# Designing a nanobody against a DUF3572 domain-containing protein

The target is a DUF3572 domain-containing protein from Alphaproteobacteria.

Target sequence: MNNHQAENIAIAALQYIAAHETYFDHFLASSGMEAEQIKHAITTVDFQISILDFICLDESLLLSFCQTAEIEPAEPYKAFQYLSYHN

Starting nanobody, numbered sequentially rather than by an antibody scheme: QVQLQESGGGLVQAGGSLRLSCAVSGSITFILIMGWYRQAPGKQREFVASILSSGRPKYRDSVKGRFTISRDNAKNTVYLQMNSLKPEDTAVYYCNADILLSGGPPRIYDYWGQGTQVTVSS

A model of the two together, with the target as the first chain:
């Protein structure tokens, strides 16, 4: 796992969540954000950690994302740990 | 390079309808928010409607129930169906999009179209 890989997984997770109204609404509510603020937040490691944390806490969401993205179910958690440790 | 191309503007009688379209082309990962703003002569540009990638719309109060925004994510296109048009709706309508580009660092940029004229005659 490296920074580029972890970042790419975080962005793919955002794209997946943002395509689903219920998950997107829950993410925005739990983070205290409006959708319009994502434009400024997306470049920050803290935001990337928060999106990965959100997706990893819901097993059904995690598994459906990983199936769609064609990655192993362990990869989002590895990305979360990598960014959390190296930040 | 990214381009936003509006179409569907024109002259219409009060009470009539128009459908605006805006197609986004270029190397794009996804479009977070698409929307429409309008500007009448001598006035500031004002928000009309927006739609999230999830499909959740927002509207300016004065157009609720008359205008409907929709998007086709596969075509990177946003639509504005404008019904029950009033002379007060006369303006240049601008497409706007918050776009994550393909390649490079993850950055979302704000893009604007050139505008399309909507004129509603009484």
């Amino acid at each position: 796992m490296n920074n580029h890989q972890a970042e790419n997984i975080a962005i793919a997770a955002l794209q997946y969540i943002a395509a689903h109204e219920t998950y997107f609404d829950h993410f925005l509510a739990s983070s205290g954000m409006e959708a319009e603020q994502i434009k400024h937040a997306i470049t920050t490691v803290d935001f990337q950690i928060s999106i990965l944390d959100f997706i990893c806490l819901d097993e059904s969401l995690l598994l459906s994302f990983c199936q769609t993205a064609e990655i192993e179910p362990a990869e989002p958690y590895k990305a979360f740990q990598y960014l959390s440790y190296h930040n | 390079q990214v381009q936003l191309q509006e179409s569907g503007g024109g002259l219409v009688q009060a009470g009539g309808s128009l459908r605006l379209s805006c197609a986004v082309s270029g190397s794009i990962t996804f479009i977070l928010i698409m929307g429409w703003y309008r500007q009448a002569p001598g006035k500031q540009r004002e928000f009309v409607a927006s739609i999230l990638s999830s499909g959740r719309p927002k509207y300016r109060d004065s157009v609720k129930g008359r205008f409907t925004i929709s998007r086709d994510n596969a075509k990177n296109t946003v639509y504005l169906q404008m019904n029950s048009l009033k002379p007060e709706d006369t303006a240049v309508y601008y497409c706007n999009a918050d776009i994550l580009l393909s390649g490079g660092p993850p950055r979302i940029y704000d893009y604007w179209g050139q505008g399309t004229q909507v004129t509603v005659s009484s």

All structures and outcomes here are computed predictions, and none has been checked by experiment.

## 1. F30->I

Binder F30, in CDR1, rests against target L14 and Q15. In terms of predicted binding, F30->I is a large step backward from the starting design, which remains the running best. The mutant has no reliable pose, but a short, branched side chain plausibly cannot cover the helix surface as the ring does.

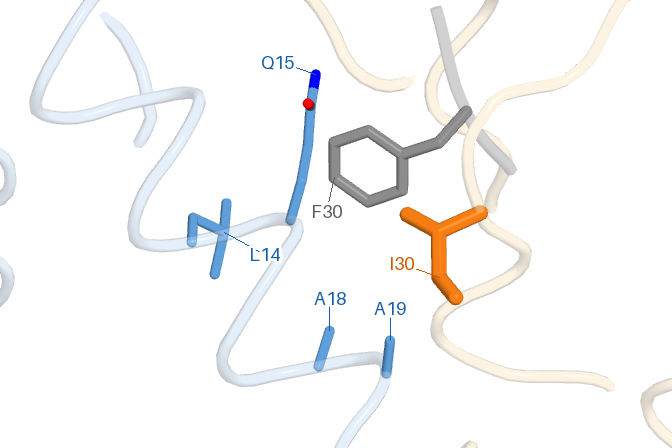
F30->I beside target L14, Q15, A18 and A19, with the old side chain gray, the new one orange and target residues blue. Dashes in these pictures mark polar contacts in a single prediction; the discussion ignores those that don't recur across predictions.

## 2. T29->R, L101->P, I108->F

Binder T29 in CDR1 grazes target Q15. In CDR3, L101 makes no lasting contact and I108 lies against target K39 and I42. These replacements yield a binder predicted to grip more firmly, and it becomes the running best.

R29 hydrogen-bonds to target N8, including its backbone, leans on I11 and bonds to Q15 through its own backbone. F108 keeps the same partners, while binder F30 gains target A18. Arginine's reach and the larger nonpolar surface at 108 may both help, but neither is tested alone.

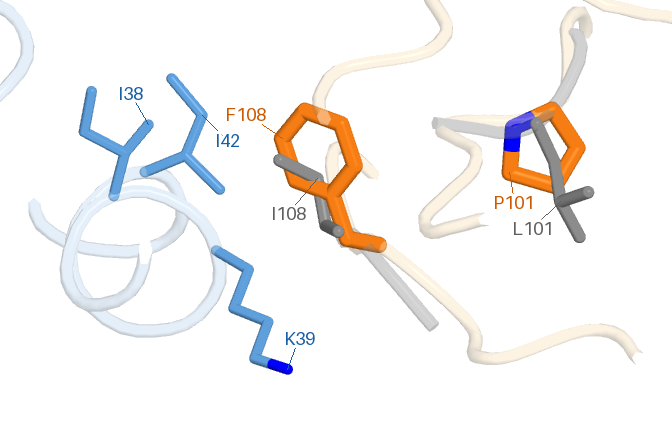
I108->F and L101->P with target I38, K39 and I42.

## 3. S54->G

Binder S54, in CDR2, touches target E21 and shares a backbone hydrogen bond with A18. The model reports impaired binding for S54->G, so serine stays. The backbone bond survives and binder I33 gains target A35, but position 54 no longer touches E21. That loss, or a floppier loop, may explain the cost in this design.

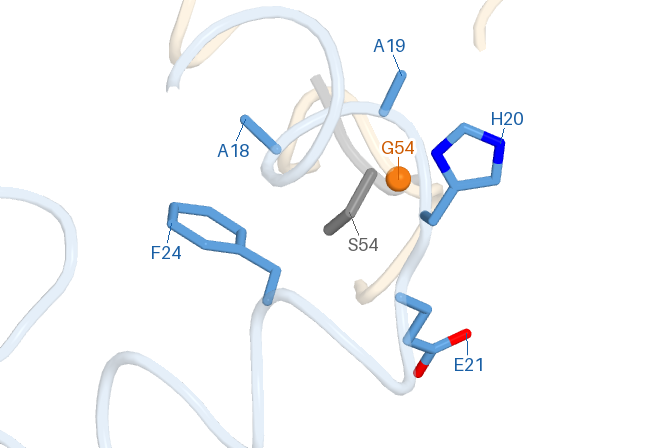
S54->G near target A18, E21 and F24.

## 4. F30->Y, S54->R, P106->A

Binder F30 covers target L14, Q15 and A18, S54 meets A18 and E21, and P106 in CDR3 sits on E7 and I11. Together the replacements sharply reduce predicted affinity and are dropped. With no dependable pose, the loss cannot be traced to the added hydroxyl, the long cationic side chain or the missing proline ring.

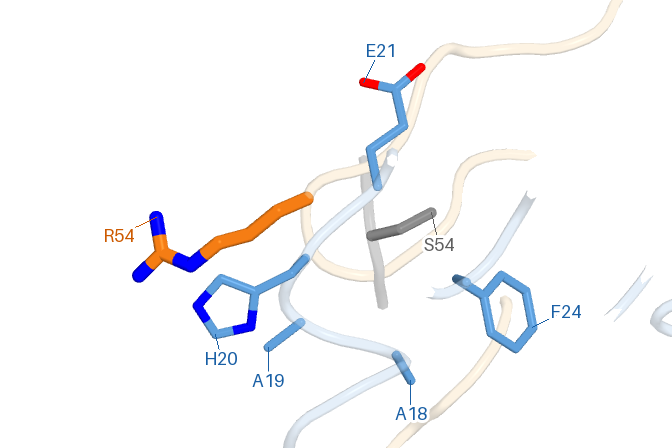
S54->R near target A18, E21 and F24.

## 5. S53->L, S54->E, P106->R

Binder S53 and S54 both hydrogen-bond to the backbone of target A18, S54 also touches E21, and P106 contacts E7 and I11. In modelled binding, this mutant falls far behind the running best, and its placement is uncertain. Glutamate near target E21 could cause repulsion, though the other replacements may also contribute.

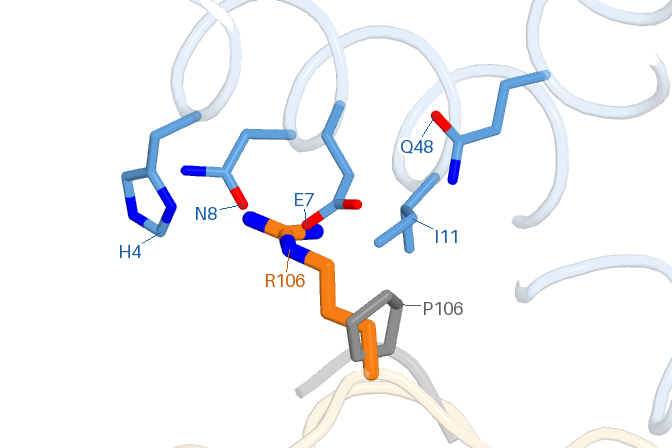
P106->R, laid onto the earlier design's pose, with target E7, N8 and I11.

## 6. R29->P, L32->I, P106->V

Binder R29 engages target N8, I11 and Q15, L32 touches I38, and P106 lies on E7 and I11. The resulting binder is expected to hold the target far less firmly than the running best. No trustworthy pose emerges. Proline lacks both arginine's side-chain donors and a backbone NH, which is one possible cause.

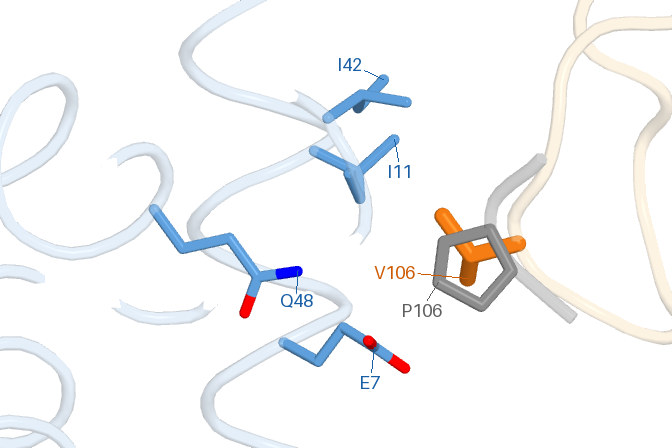
P106->V among target E7, I11, I42 and Q48.

## 7. F30->Y, S53->N, F108->W

Binder F30 contacts target L14, Q15 and A18, S53 bonds to the A18 backbone, and F108 rests on K39 and I42. The model indicates severely impaired binding, leaving the running best unchanged. All three side chains grow, so crowding is conceivable, but there is no settled pose to confirm it.

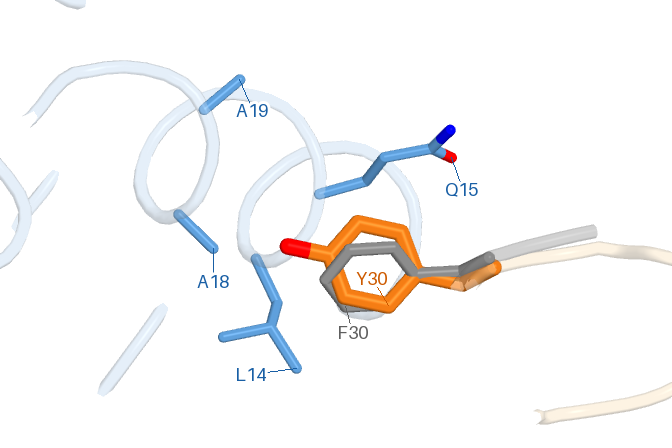
F30->Y, superimposed on the earlier design's pose, with target L14, Q15 and A18.

## 8. S53->L

Binder S53 hydrogen-bonds to the backbone of target A18. On its own, S53->L enhances predicted affinity and joins the running best.

L53 nestles against target A18 and A19. Covering these small nonpolar side chains apparently outweighs losing the serine bond, along with binder R29's backbone bond to target Q15 and binder F30's contact with A18. This suggests that mutant 5 suffers from its other replacements.

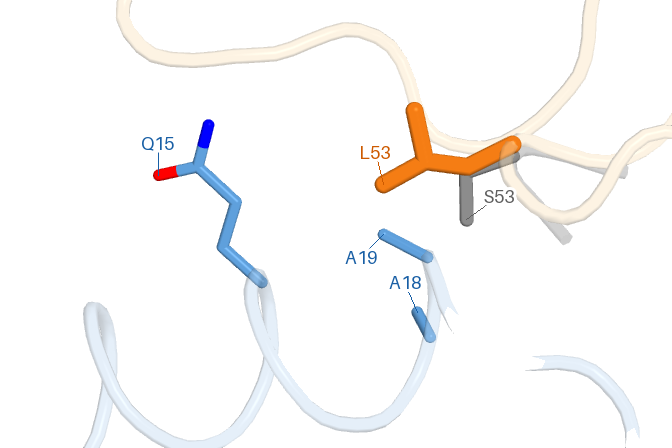
S53->L beside target Q15, A18 and A19.

## 9. L53->S, P106->I, F108->A

Binder L53 covers target A18 and A19, P106 meets E7 and I11, and F108 meets K39 and I42. For computed binding, the combination is a major setback from the running best.

S53 regains its bond to the A18 backbone and I106 keeps proline's partners, but A108 reaches only K39. Undoing the leucine gain and losing the contact with hydrophobic target I42 probably both matter.

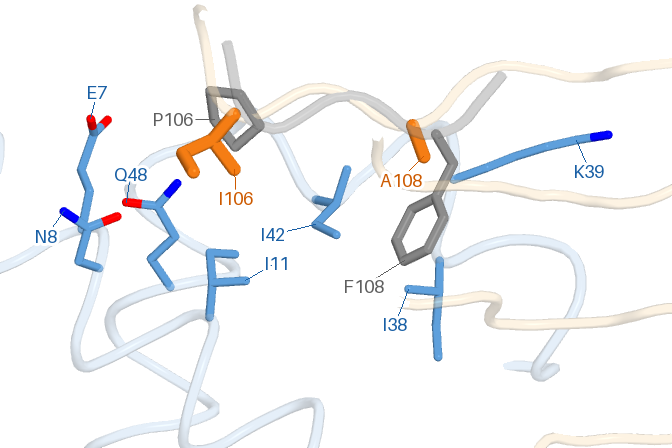
P106->I and F108->A with target E7, I11, K39 and I42.

## 10. F30->L, L32->Y, L53->F

Binder F30 touches target L14 and Q15, L32 touches I38, and L53 touches A18 and A19. These replacements give a binder with a much weaker predicted grip than the running best. The model cannot place it reliably. All the new side chains offer nonpolar surface, so shape likely matters at one or more of these sites.

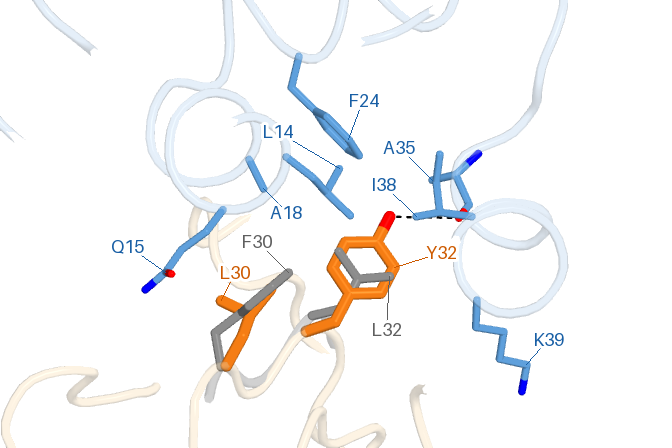
L32->Y and F30->L with target L14, Q15, A35 and I38.

## 11. L53->M, R56->S, F108->D

Binder L53 sits on target A18 and A19, R56 in CDR2 forms salt bridges with E21 and D25, and F108 lies on K39 and I42. The model predicts greatly impaired binding, and the mutant is set aside.

M53 adds target Q15, and binder F30, I33 and D98 gain packing. However, S56 offers only a hydrogen bond to E21, and D108 merely brushes target K39, H40 and T43. The lost salt bridges and aromatic packing probably outweigh the additions.

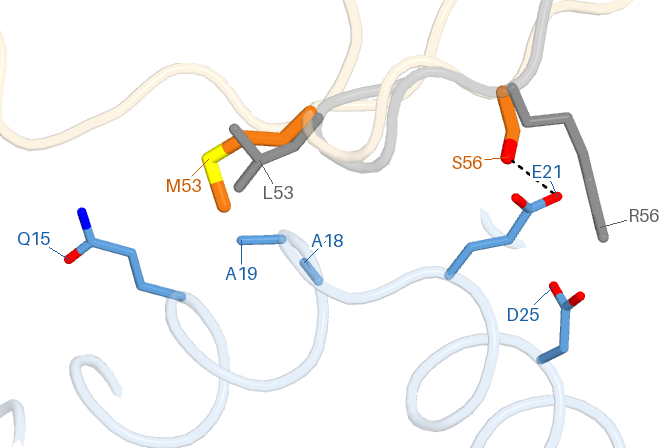
L53->M and R56->S with target Q15, A18, A19, E21 and D25.

## 12. R29->Y, P106->H, F108->Y

Binder R29 bonds to target N8 and touches I11, P106 contacts E7 and I11, and F108 contacts K39 and I42. The replacements strongly reduce computed affinity and are not kept.

Y29 lies against target I11 and Q15 without bonding to N8. H106 and Y108 retain their predecessors' partners, and H106 adds its own bond to N8. Losing arginine's bonds may hurt, but the contacts do not explain so large a drop.

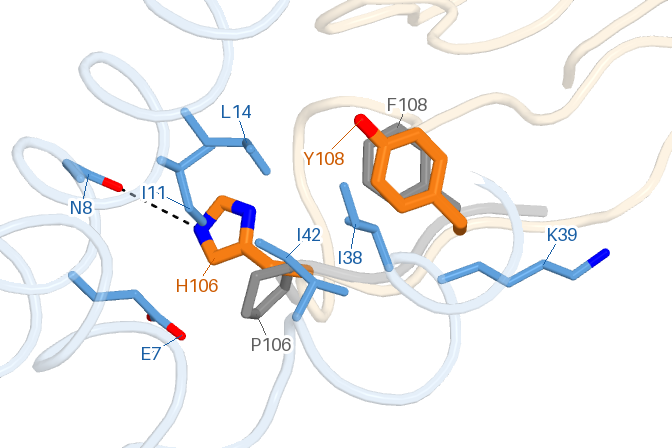
P106->H and F108->Y with target E7, N8, I11, K39 and I42.

## 13. F30->Y, D98->E, D110->L

Binder F30 rests on target L14 and Q15. In CDR3, D98 forms a salt bridge with target K39, while D110 has no consistent partner. In predicted binding, this mutant is a long step back from the running best. Its pose is unresolved, so a disturbed charge arrangement around K39 cannot be told apart from an effect of tyrosine.

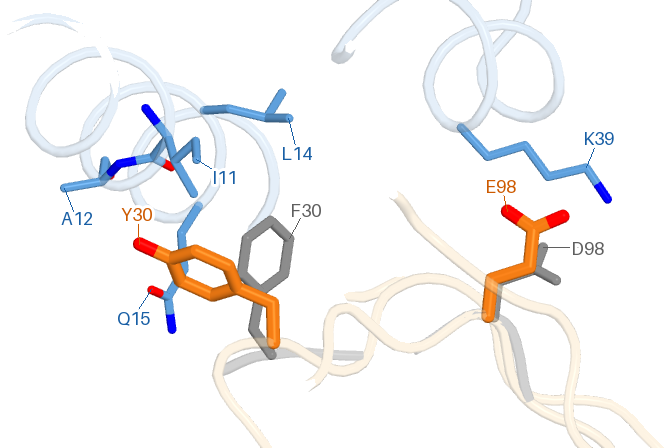
F30->Y and D98->E, laid onto the earlier design's pose, with target L14, Q15 and K39.

## 14. L53->Q, D98->Y, P106->S

Binder L53 covers target A18 and A19, D98 pairs with K39, and P106 sits on E7 and I11. This set yields a binder expected to hold on far more loosely than the running best. No convincing pose is found. Polar groups at two packing sites, or added bulk at 98, could be responsible.

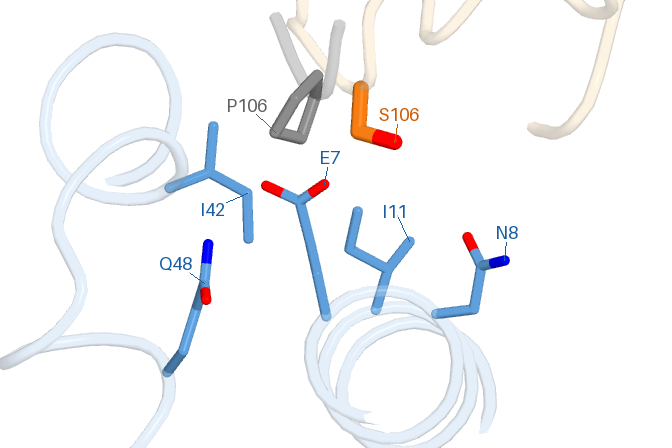
P106->S near target E7, N8 and I11.

## 15. L52->R, S54->G, D98->A

Binder L52 in CDR2 touches target F24 and A35, S54 meets A18 and E21, and D98 pairs with K39. The model reports improved binding, and all three replacements enter the running best.

R52 keeps target F24 and forms salt bridges with E21 and D25. G54 retains its bond to A18, and the backbones of binder G54, G55 and R56 now hydrogen-bond to E21. A98 rests against target K39, and binder F108 gains L14. The salt bridges from binder D98 to K39, R56 to E21 and K58 to E36 disappear.

Arginine seems well matched to an acidic patch beside an aromatic ring. Glycine, unfavorable alone, may here help the loop wrap around E21, although the individual contributions are not separated.

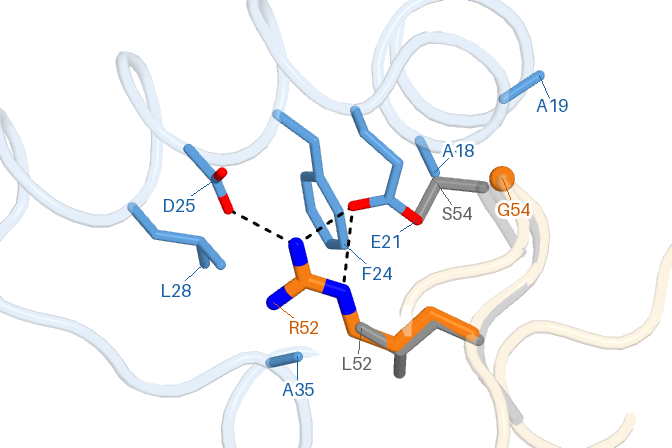
L52->R and S54->G with target A18, E21, F24, D25 and A35.

## 16. R29->L, F30->Y, P106->I

Binder R29 engages target N8 and I11, F30 lies on L14 and Q15, and P106 on E7 and I11. The replacements lower predicted affinity, so the running best stands.

L29 only skims target Q15. Y30 touches I11 and Q15 and bonds to the I11 backbone, but leaves L14. I106 keeps proline's contacts, and binder L53 gains Q15. The new interactions apparently do not make up for those lost at 29 and 30.

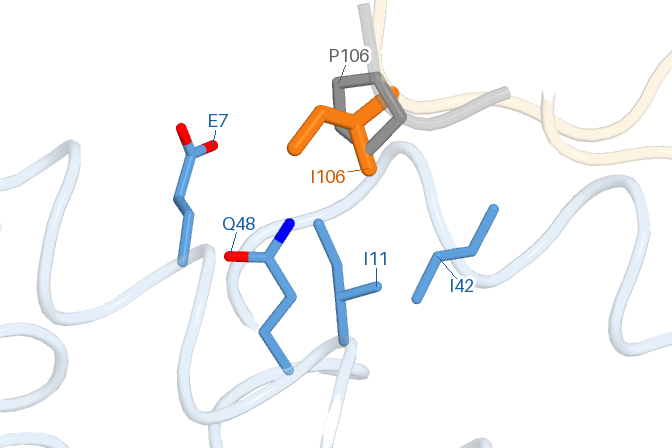
P106->I among target E7, I11, I42 and Q48.

## 17. R52->H

Binder R52 pairs with target E21 and D25 and leans on F24. In terms of modelled binding, R52->H is a large step backward, and arginine stays.

H52 touches target F24 and A35, as leucine did. Both salt bridges vanish, as do the backbone bonds from binder residues 54 to 56 to E21, while binder K58 gains a bridge to target E34. Shorter and mostly uncharged, histidine probably cannot anchor the loop on the acidic patch.

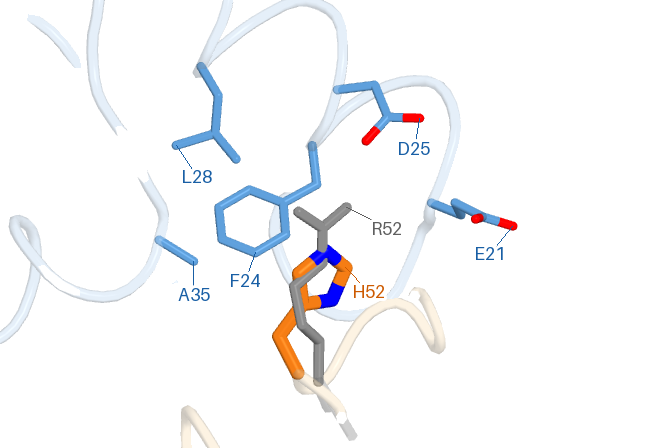
R52->H with target E21, F24, D25 and A35.

## 18. D110->Y

In the running best, binder D110 now forms a salt bridge with target K39. D110->Y yields a binder predicted to grip much less firmly, and it is dropped. No reliable pose is available, but with D98 already replaced, tyrosine likely removes the remaining acidic partner of K39.

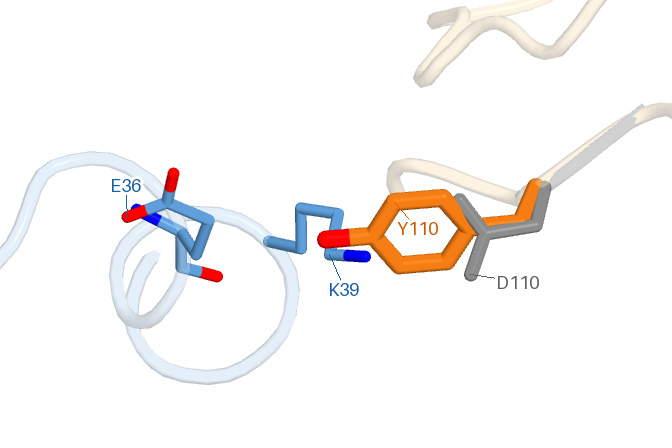
D110->Y, superimposed on the earlier design's pose, with target E36 and K39.

## The final design and what the target wants

The overall best is mutant 15, which is predicted to bind far better than the start. It carries T29->R, L52->R, S53->L, S54->G, D98->A, L101->P and I108->F.

Final sequence: QVQLQESGGGLVQAGGSLRLSCAVSGSIRFILIMGWYRQAPGKQREFVASIRLGGRPKYRDSVKGRFTISRDNAKNTVYLQMNSLKPEDTAVYYCNAAILPSGGPPRFYDYWGQGTQVTVSS

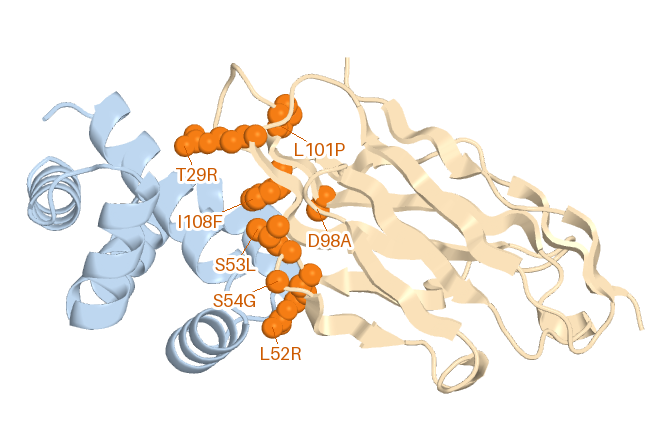
The final complex, with the target pale blue, the binder pale orange and side chains that differ from the start as orange spheres.

In CDR2, the predictions favor long cationic side chains at binder 52 and 56 facing target E21 and D25, a loop backbone that bonds to E21, and leucine at 53 over A18 and A19. In CDR1, they favor arginine at 29 reaching target N8 and phenylalanine at 30 on L14 and Q15, with binder L32 and I33 supplying further packing. In CDR3, they favor proline at 106 against target E7 and I11, phenylalanine at 108 against L14, K39 and I42, and an acidic partner for K39, here D110.

Single replacements support F30, R52, L53 and D110, whereas most other preferences rest on combined changes and are less certain. The predictions argue against removing the ring at binder 30, losing the charge at 52 or 110, or introducing glycine at 54 by itself. More tentatively, they disfavor tyrosine at 30, replacing proline at 106, and small or acidic residues at 108.